The target is a Methanosarcinales response regulator with a CheY-like receiver domain and a winged-helix DNA-binding domain.

Target sequence: MMNAGETYDIVHDLRAGLRSKTVLFLAPVDVPVGRIVYFYVSDLLQSDPQQKVVWLCLKTPSNKVLRMFQEYKYEIDPARIMFIDLLPAGTEPHDDILYFSSPSDHTKIASHVSQLFDKFPGSLLVIDSMTVLGTDNMQVVESFINFISTKVSEKNGSITAILGKDTLKVESEALIKSFFEIIVELTNIGEIHTEIGMKTLDARFQVEDGKLSFEYIQKKLKRGRLKILIVDDEPDISDLLRLSLSNQPYDFVVAYNGQQAIEATLRERPDLILLDIMMPDMDGYEVVEHLKQSATSANIPVIMISAKTAIEDKVRGMELGIDDYIAKPFDKREVNARIRMVMRRFGWIEEE

Starting binder: MTPHERIAARLEEIAAEEDPGADVIVTAIEENGLVYFHWDIVLDGDEENAVRDTYVFDADADLDDILPRLATILRALIRKMRAAR

Folding the sequences together gives this model.
Amino acid sequence: MMNAGETYDIVHDLRAGLRSKTVLFLAPVDVPVGRIVYFYVSDLLQSDPQQKVVWLCLKTPSNKVLRMFQEYKYEIDPARIMFIDLLPAGTEPHDDILYFSSPSDHTKIASHVSQLFDKFPGSLLVIDSMTVLGTDNMQVVESFINFISTKVSEKNGSITAILGKDTLKVESEALIKSFFEIIVELTNIGEIHTEIGMKTLDARFQVEDGKLSFEYIQKKLKRGRLKILIVDDEPDISDLLRLSLSNQPYDFVVAYNGQQAIEATLRERPDLILLDIMMPDMDGYEVVEHLKQSATSANIPVIMISAKTAIEDKVRGMELGIDDYIAKPFDKREVNARIRMVMRRFGWIEEE
Amino acid sequence: MTPHERIAARLEEIAAEEDPGADVIVTAIEENGLVYFHWDIVLDGDEENAVRDTYVFDADADLDDILPRLATILRALIRKMRAAR
């Protein structure tokens, strides 16, 4: 069941996070990735009246692109989309894939892109699709992507490209992915997954009555007891906090410095981390930066504990993906309330 | 027995002295330059309300600091578990 407020929040995060970036939409061939990409383009054009789009039609001819916007009921001003359509006249989407894999094809495409970005700087380049640029000679693909990315970047533009998942060899797909700052992955069960900055976005999408909606995926339902890692270099504080929560359905891991916290997180796999900011050698923010570098720990919710409650600390914490903040000295009831609030957002179901 | 295992065994003795109804199993595992002291505390056979904690130290941390700290926490936890019954 979709939540309208979550749709608004997810759309806002995608728009803000993908803007001015090189983005690859990676989807299985049986997933209507166009539905999402066309929505993103429509939403971007509506949110910024000066935004223009250069659409590279390597798979879908330009007249069909316009027809698909109409069929999806996404409002667009066609005058703000400039097409590079190299498909033969009368091309239909139903059959043989035309490949643009030769060096001469790439040179022709690059020339058209360059000319349009000279004329319309700041545009969004849409590449539909990277699949048809795939080739046995990845040096040619690398040269093409580097040239396009450089030209677009010099003109303050951005790139959104589409790649069919598992349509290329594994090593070729990995190489193509490496050219993009952001990978947006769609699944055949209606999920969207991406990383924007140091924060993940995981959502389910659905189309009902022609309307696209999103809701956050609770990554994993957690039932019963929580495992909580407490990190503070002052042992009396850590031990007091542990003891003050002794009547809660929590198991604890207690660490006394940043390095211990990092290693304990990998070994013990806590559900939530209570993390002091002010520690010698490695402070709490450095711990978070380390944890965000690994997929196994990046999504563990973190509540920071600090003697300072300045607005600057809260802004920095939000940019690092910190989930909440508690001031010292703390009230055990406030600490527990914040733990419960964060964990319920992450799918915790409290059971006796 | 390693020195950390001796601390674990001593903690089990301390738990029994604190409350004869407390069944406590303490383990010490060294990994990647750290030692993990884990305990299961079950009071009067009440496994539903068992306490399961892990405390992390540097493997070269002073043993004379580890034991008194963990003993203090363990005694306090057992007392709180008894009071909650």

All structures and binding changes here are a computer model's predictions, not measurements.

Q: What happens when the binder's third strand takes two mutations, Arg52 to Phe and Phe57 to Ser?

A: The mutant is a far poorer predicted binder. In the starting design, our first baseline, Arg52 only grazes the target's Asp251 and Phe252, while Phe57 rests against target Tyr256. The mutant cannot be placed reliably on the target. Serine is probably too small and polar to replace that ring contact, though either mutation could be responsible.

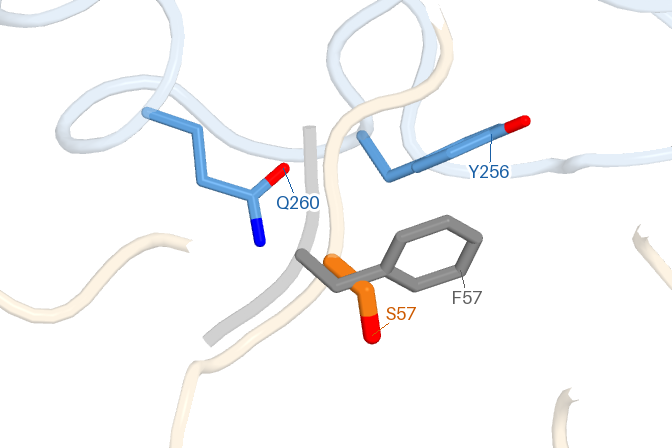
Phe57 to Ser is overlaid on the baseline pose, with the old side chain gray, the new one orange, and target Tyr256 and Gln260 blue. Here and below, any dashes link polar atoms that lie close in one sampled model; the description keeps to bonds found in a majority of the models.

Q: How about Ile14 to Ala, in the binder's first helix?

A: This is predicted to be strongly deleterious. Ile14 has no lasting contact with the target, yet the mutant yields no convincing complex. Contacts don't explain the loss, but trimming a large hydrophobic side chain may loosen the binder's own fold.

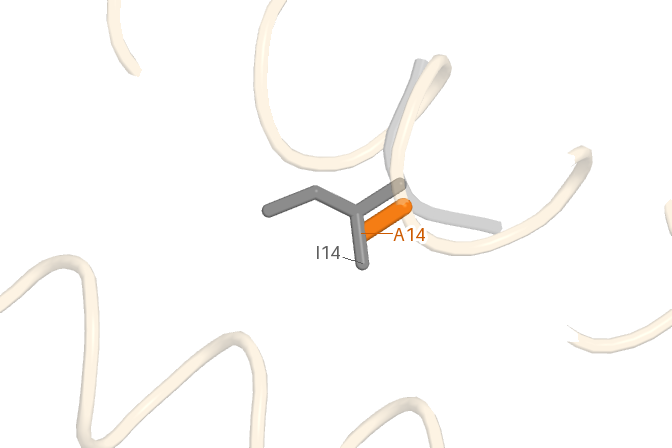
Ile14 to Ala is overlaid on the baseline pose, with no target residue near enough to draw.

Q: What comes of pairing Tyr36 to Phe, on the binder's second strand, with Arg52 to Glu?

A: The pair is predicted to weaken binding greatly. Tyr36 lies against target Ala264 and Arg267 in the baseline, whereas the mutant's placement is uncertain. Phenylalanine keeps the ring but drops the hydroxyl, and glutamate would bring a negative charge near target Asp251. Either might hurt, and this mutant cannot separate them.

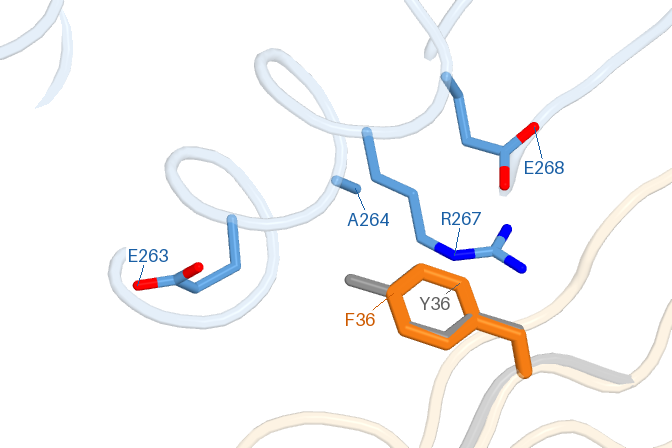
Tyr36 to Phe is superimposed on the baseline pose beside target Glu263, Ala264, Arg267 and Glu268.

Q: And Glu31 to Gly on the binder's first strand, with Asp53 to Tyr on its third?

A: Together they are computed to be highly unfavorable. Both original residues form salt bridges, Glu31 with target Arg267 and Asp53 with target Arg242. Neither replacement is charged, and no dependable bound arrangement emerges. Losing these charge pairs is a plausible cause, and flexible glycine may also unsettle the strand.

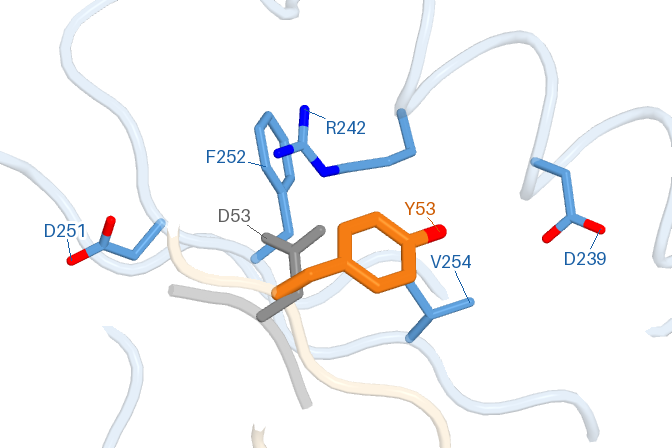
Asp53 to Tyr is laid onto the baseline pose near target Arg242, Asp251 and Phe252.

Q: How does the binder fare with Ala50 to Asn in a loop and Leu77 to Ile in its second helix?

A: It becomes a much poorer predicted binder. Ala50 only brushes target Arg225, but Leu77 nestles against target Arg242 and Leu243. The mutant's position is too uncertain to read new contacts from. Isoleucine branches closer to the backbone than leucine and may fit this helix less well, although the loop mutation could also contribute.

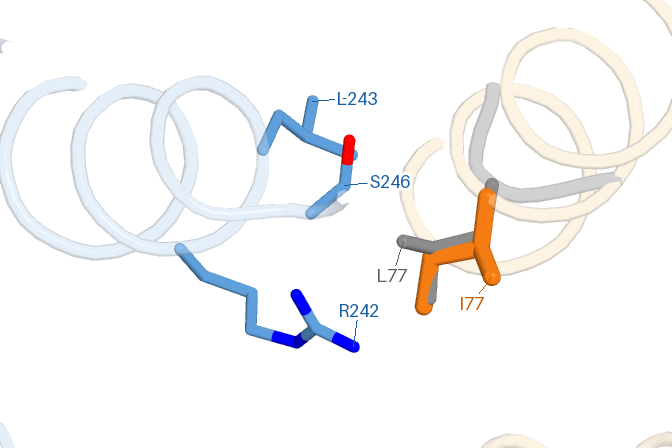
Leu77 to Ile is overlaid on the baseline pose with target Arg242, Leu243 and Ser246.

Q: What about Glu31 to His plus Phe57 to Leu, on the binder's first and third strands?

A: Binding is predicted to weaken sharply, and the model settles on no trustworthy complex. Mostly neutral histidine is a poor substitute for glutamate opposite target Arg267, and leucine offers target Tyr256 no aromatic face. Both readings fit the earlier mutants, but neither position is changed alone.

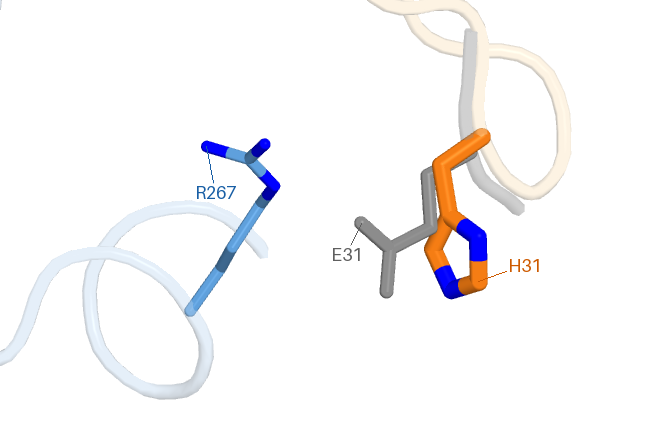
Glu31 to His is superimposed on the baseline pose next to target Arg267.

Q: What does Leu77 to Met do in the binder's second helix?

A: It is computed to be very unfavorable. Methionine still meets target Arg242 and Leu243 and even reaches Ser246, so the contacts don't account for the drop. Leucine's shape may suit this spot better than a longer, more flexible chain does.

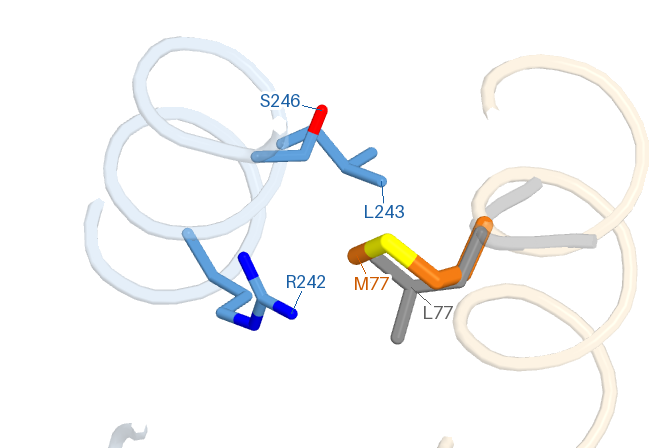
Leu77 to Met appears with target Arg242, Leu243 and Ser246.

Q: What follows from Ile25 to Thr, on the binder's first strand?

A: This mutant is a better predicted binder and becomes the baseline. Neither residue holds a steady contact with the target, and binder Asp53 loses its hydrogen bond to the backbone of target Phe252. That leaves the gain unexplained. Threonine is smaller and more polar but keeps the branching that strands favor, so it may subtly adjust how the binder's sheet sits.

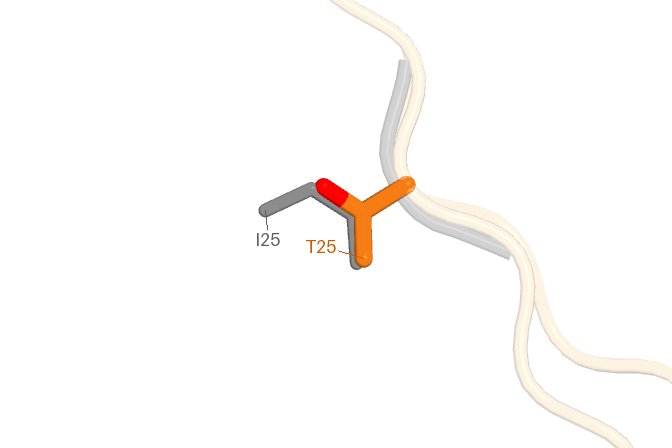
Ile25 to Thr is shown with no target residue close enough to draw.

Q: How does Glu48 to Phe, in a binder loop, turn out?

A: It is predicted to be severely deleterious. Glutamate hardly reaches target Arg225, while phenylalanine leans on Glu352, the last residue of the target chain. Binder Arg52 gains a backbone hydrogen bond with target Asp251, binder Asp53 regains its bond to target Phe252, and binder Lys80 meets target Ser246. These additions don't explain the result, though an oily ring on a probably exposed loop could be costly.

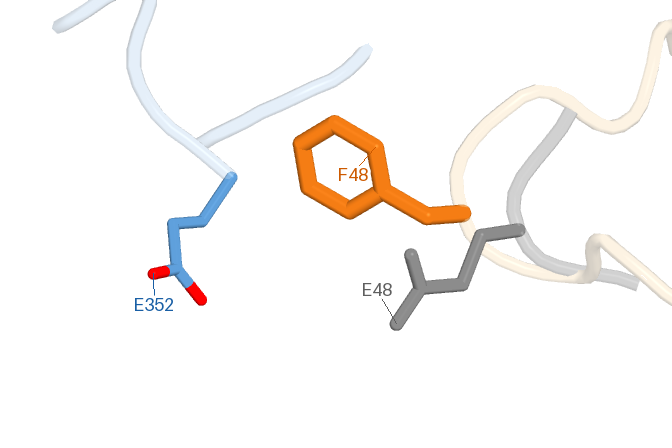
Glu48 to Phe is drawn beside target Glu352.

Q: What if the binder takes Arg52 to Glu alone?

A: The result is a far poorer predicted binder. In the current baseline, Arg52 shares a backbone hydrogen bond with target Phe252, despite lying near the similarly charged target Arg225. Glutamate might seem a natural partner for that arginine, but it keeps no stable target contact, and the binder docks differently. Repulsion from target Asp251 is one possible reason. This mutation may also account for the earlier loss alongside Tyr36 to Phe.

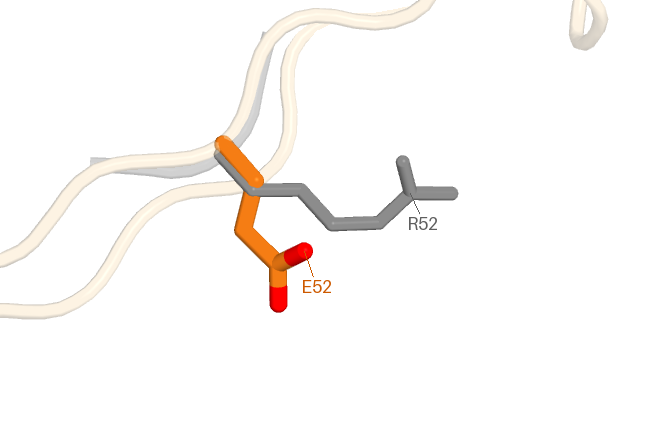
Arg52 to Glu is shown with the old binder laid onto the new pose and no target residue within drawing range.

Q: What about Val51 to Tyr on the binder's third strand, with Ala76 to Arg in its second helix?

A: The combination is predicted to strengthen binding, and both mutations join Thr25 in the baseline. Valine only skims target Arg242, whereas tyrosine settles against target Ser246. Arginine keeps alanine's contact with target Leu243, perhaps through its long hydrocarbon stem. Binder Ile73 now also touches target Leu243, and binder Lys80 reaches target Ser246. The larger side chains seem to fill out this patch, but neither can take sole credit.

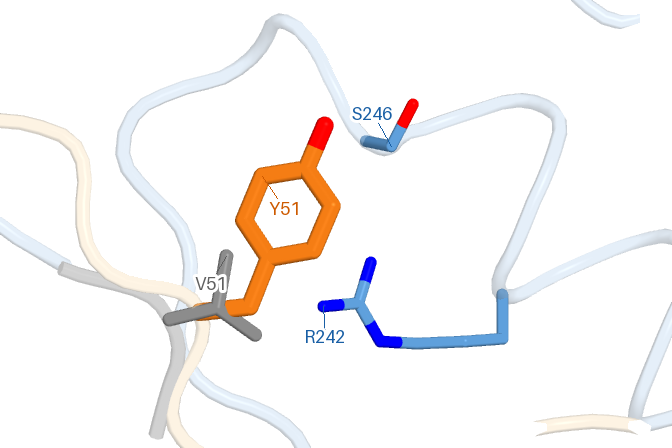
Val51 to Tyr appears with target Arg242 and Ser246.

Q: Staying at that binder position, what does Tyr51 to Asn do?

A: It is computed to be unfavorable, so tyrosine stays. The packing against target Ser246 gives way to glancing contacts with target Arg225, Arg242, Tyr250 and Asp251. Binder Arg52 trades its backbone bond with target Phe252 for one with Asp251. Binder Asp53 bonds to the backbone of target Phe252 but also nears the like charge of target Asp251. A small polar residue apparently cannot seat the strand as the ring does.

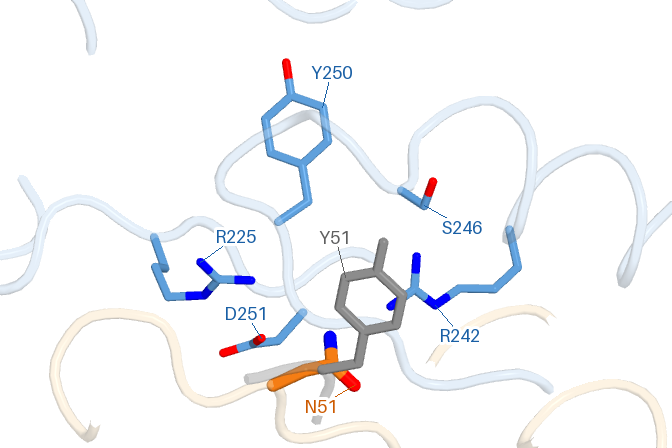
Tyr51 to Asn is shown among target Arg225, Arg242, Ser246, Tyr250 and Asp251.

Q: How do Arg52 to Asn and Arg69 to Asn, in the binder's third strand and second helix, work out?

A: They are predicted to weaken binding drastically. In the baseline, Arg52 lies against target Asp251 and pairs with the backbone of target Phe252, while Arg69 rests on target Pro235. No reliable placement is found for the mutant. Asparagine may be too short to preserve arginine's packing, though each mutation's share is unknown.

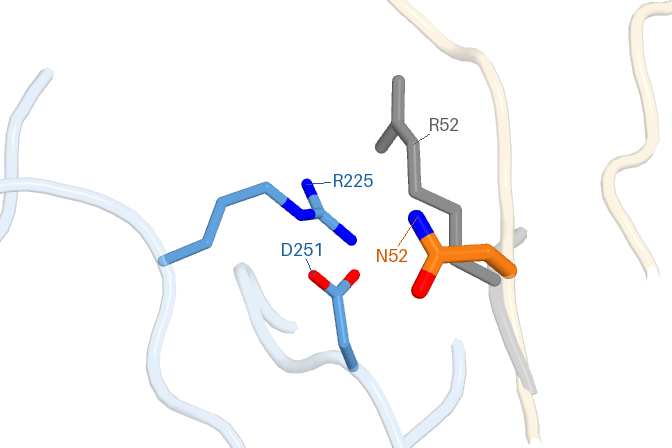
Arg52 to Asn is overlaid on the baseline pose with target Arg225 and Asp251.

Q: And Tyr51 to Phe, on the binder's third strand?

A: This is predicted to be roughly neutral, and the baseline keeps tyrosine. Phenylalanine holds the contact with target Ser246 and adds one with Arg242, while binder Lys80 comes near the like charge of target Lys332. Together with the asparagine mutant, this suggests that the ring matters more than its hydroxyl.

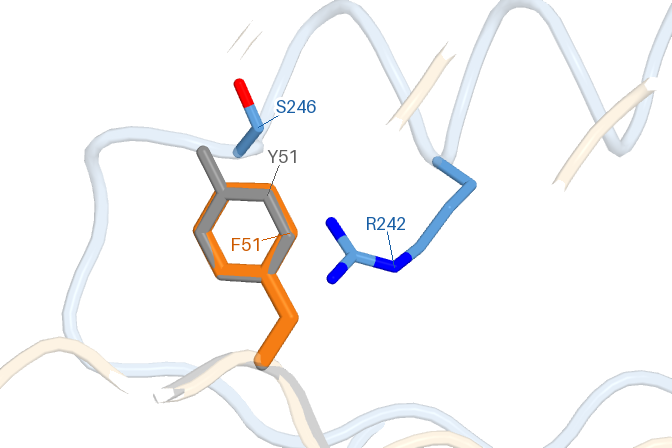
Tyr51 to Phe is drawn with target Arg242 and Ser246.

Q: What is the effect of Asp53 to Trp, on the same binder strand?

A: It is computed to be strongly unfavorable. Aspartate both presses against target Arg242 and forms a salt bridge with it, and with tryptophan no credible complex appears. The bulky ring removes the charge and may crowd the paired strands, a reading that also fits the earlier mutant with tyrosine here.

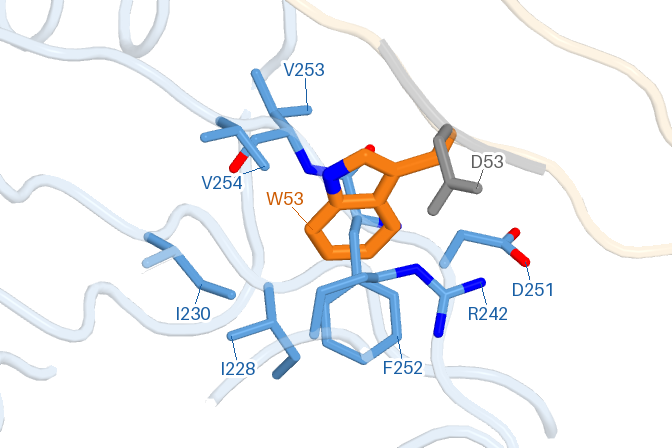
Asp53 to Trp is laid onto the baseline pose near target Arg242, Asp251, Phe252 and Val254.

The best design overall carries Ile25 to Thr, Val51 to Tyr and Ala76 to Arg. It is a far better predicted binder than the start, with a confidently modelled interface.

Final binder: MTPHERIAARLEEIAAEEDPGADVTVTAIEENGLVYFHWDIVLDGDEENAYRDTYVFDADADLDDILPRLATILRRLIRKMRAAR

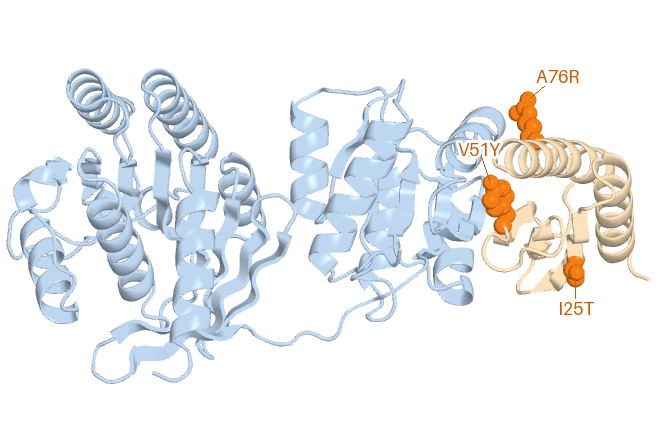
The whole final complex shows the target in pale blue and the binder in pale orange, with side chains that differ from the start as orange spheres.

Against this target, the predictions favor a binder strand that pairs with the target's own. The backbones of binder Arg52, Thr54 and Val56 bond to that strand at target Phe252 and Val254. Around it, they favor acids facing the target's arginines: a compact Asp53 for target Arg242 and, less certainly, Glu31 for target Arg267.

Packing completes the modelled interface. Binder position 51 does best with an aromatic ring against target Ser246, and the rings of binder Tyr36 and Phe57 cover target Ala264 and Tyr256 respectively, though neither is tested alone. The binder's second helix gathers Ile73, Arg76, Leu77 and Lys80 around target Leu243, with leucine preferred at 77.

The predictions argue against bulky rings at binder positions 48 and 53, glutamate at 52, asparagine at 51 and methionine at 77. Residues without steady target contacts matter too: threonine is favored over isoleucine at binder position 25, while shrinking Ile14 to alanine is best avoided.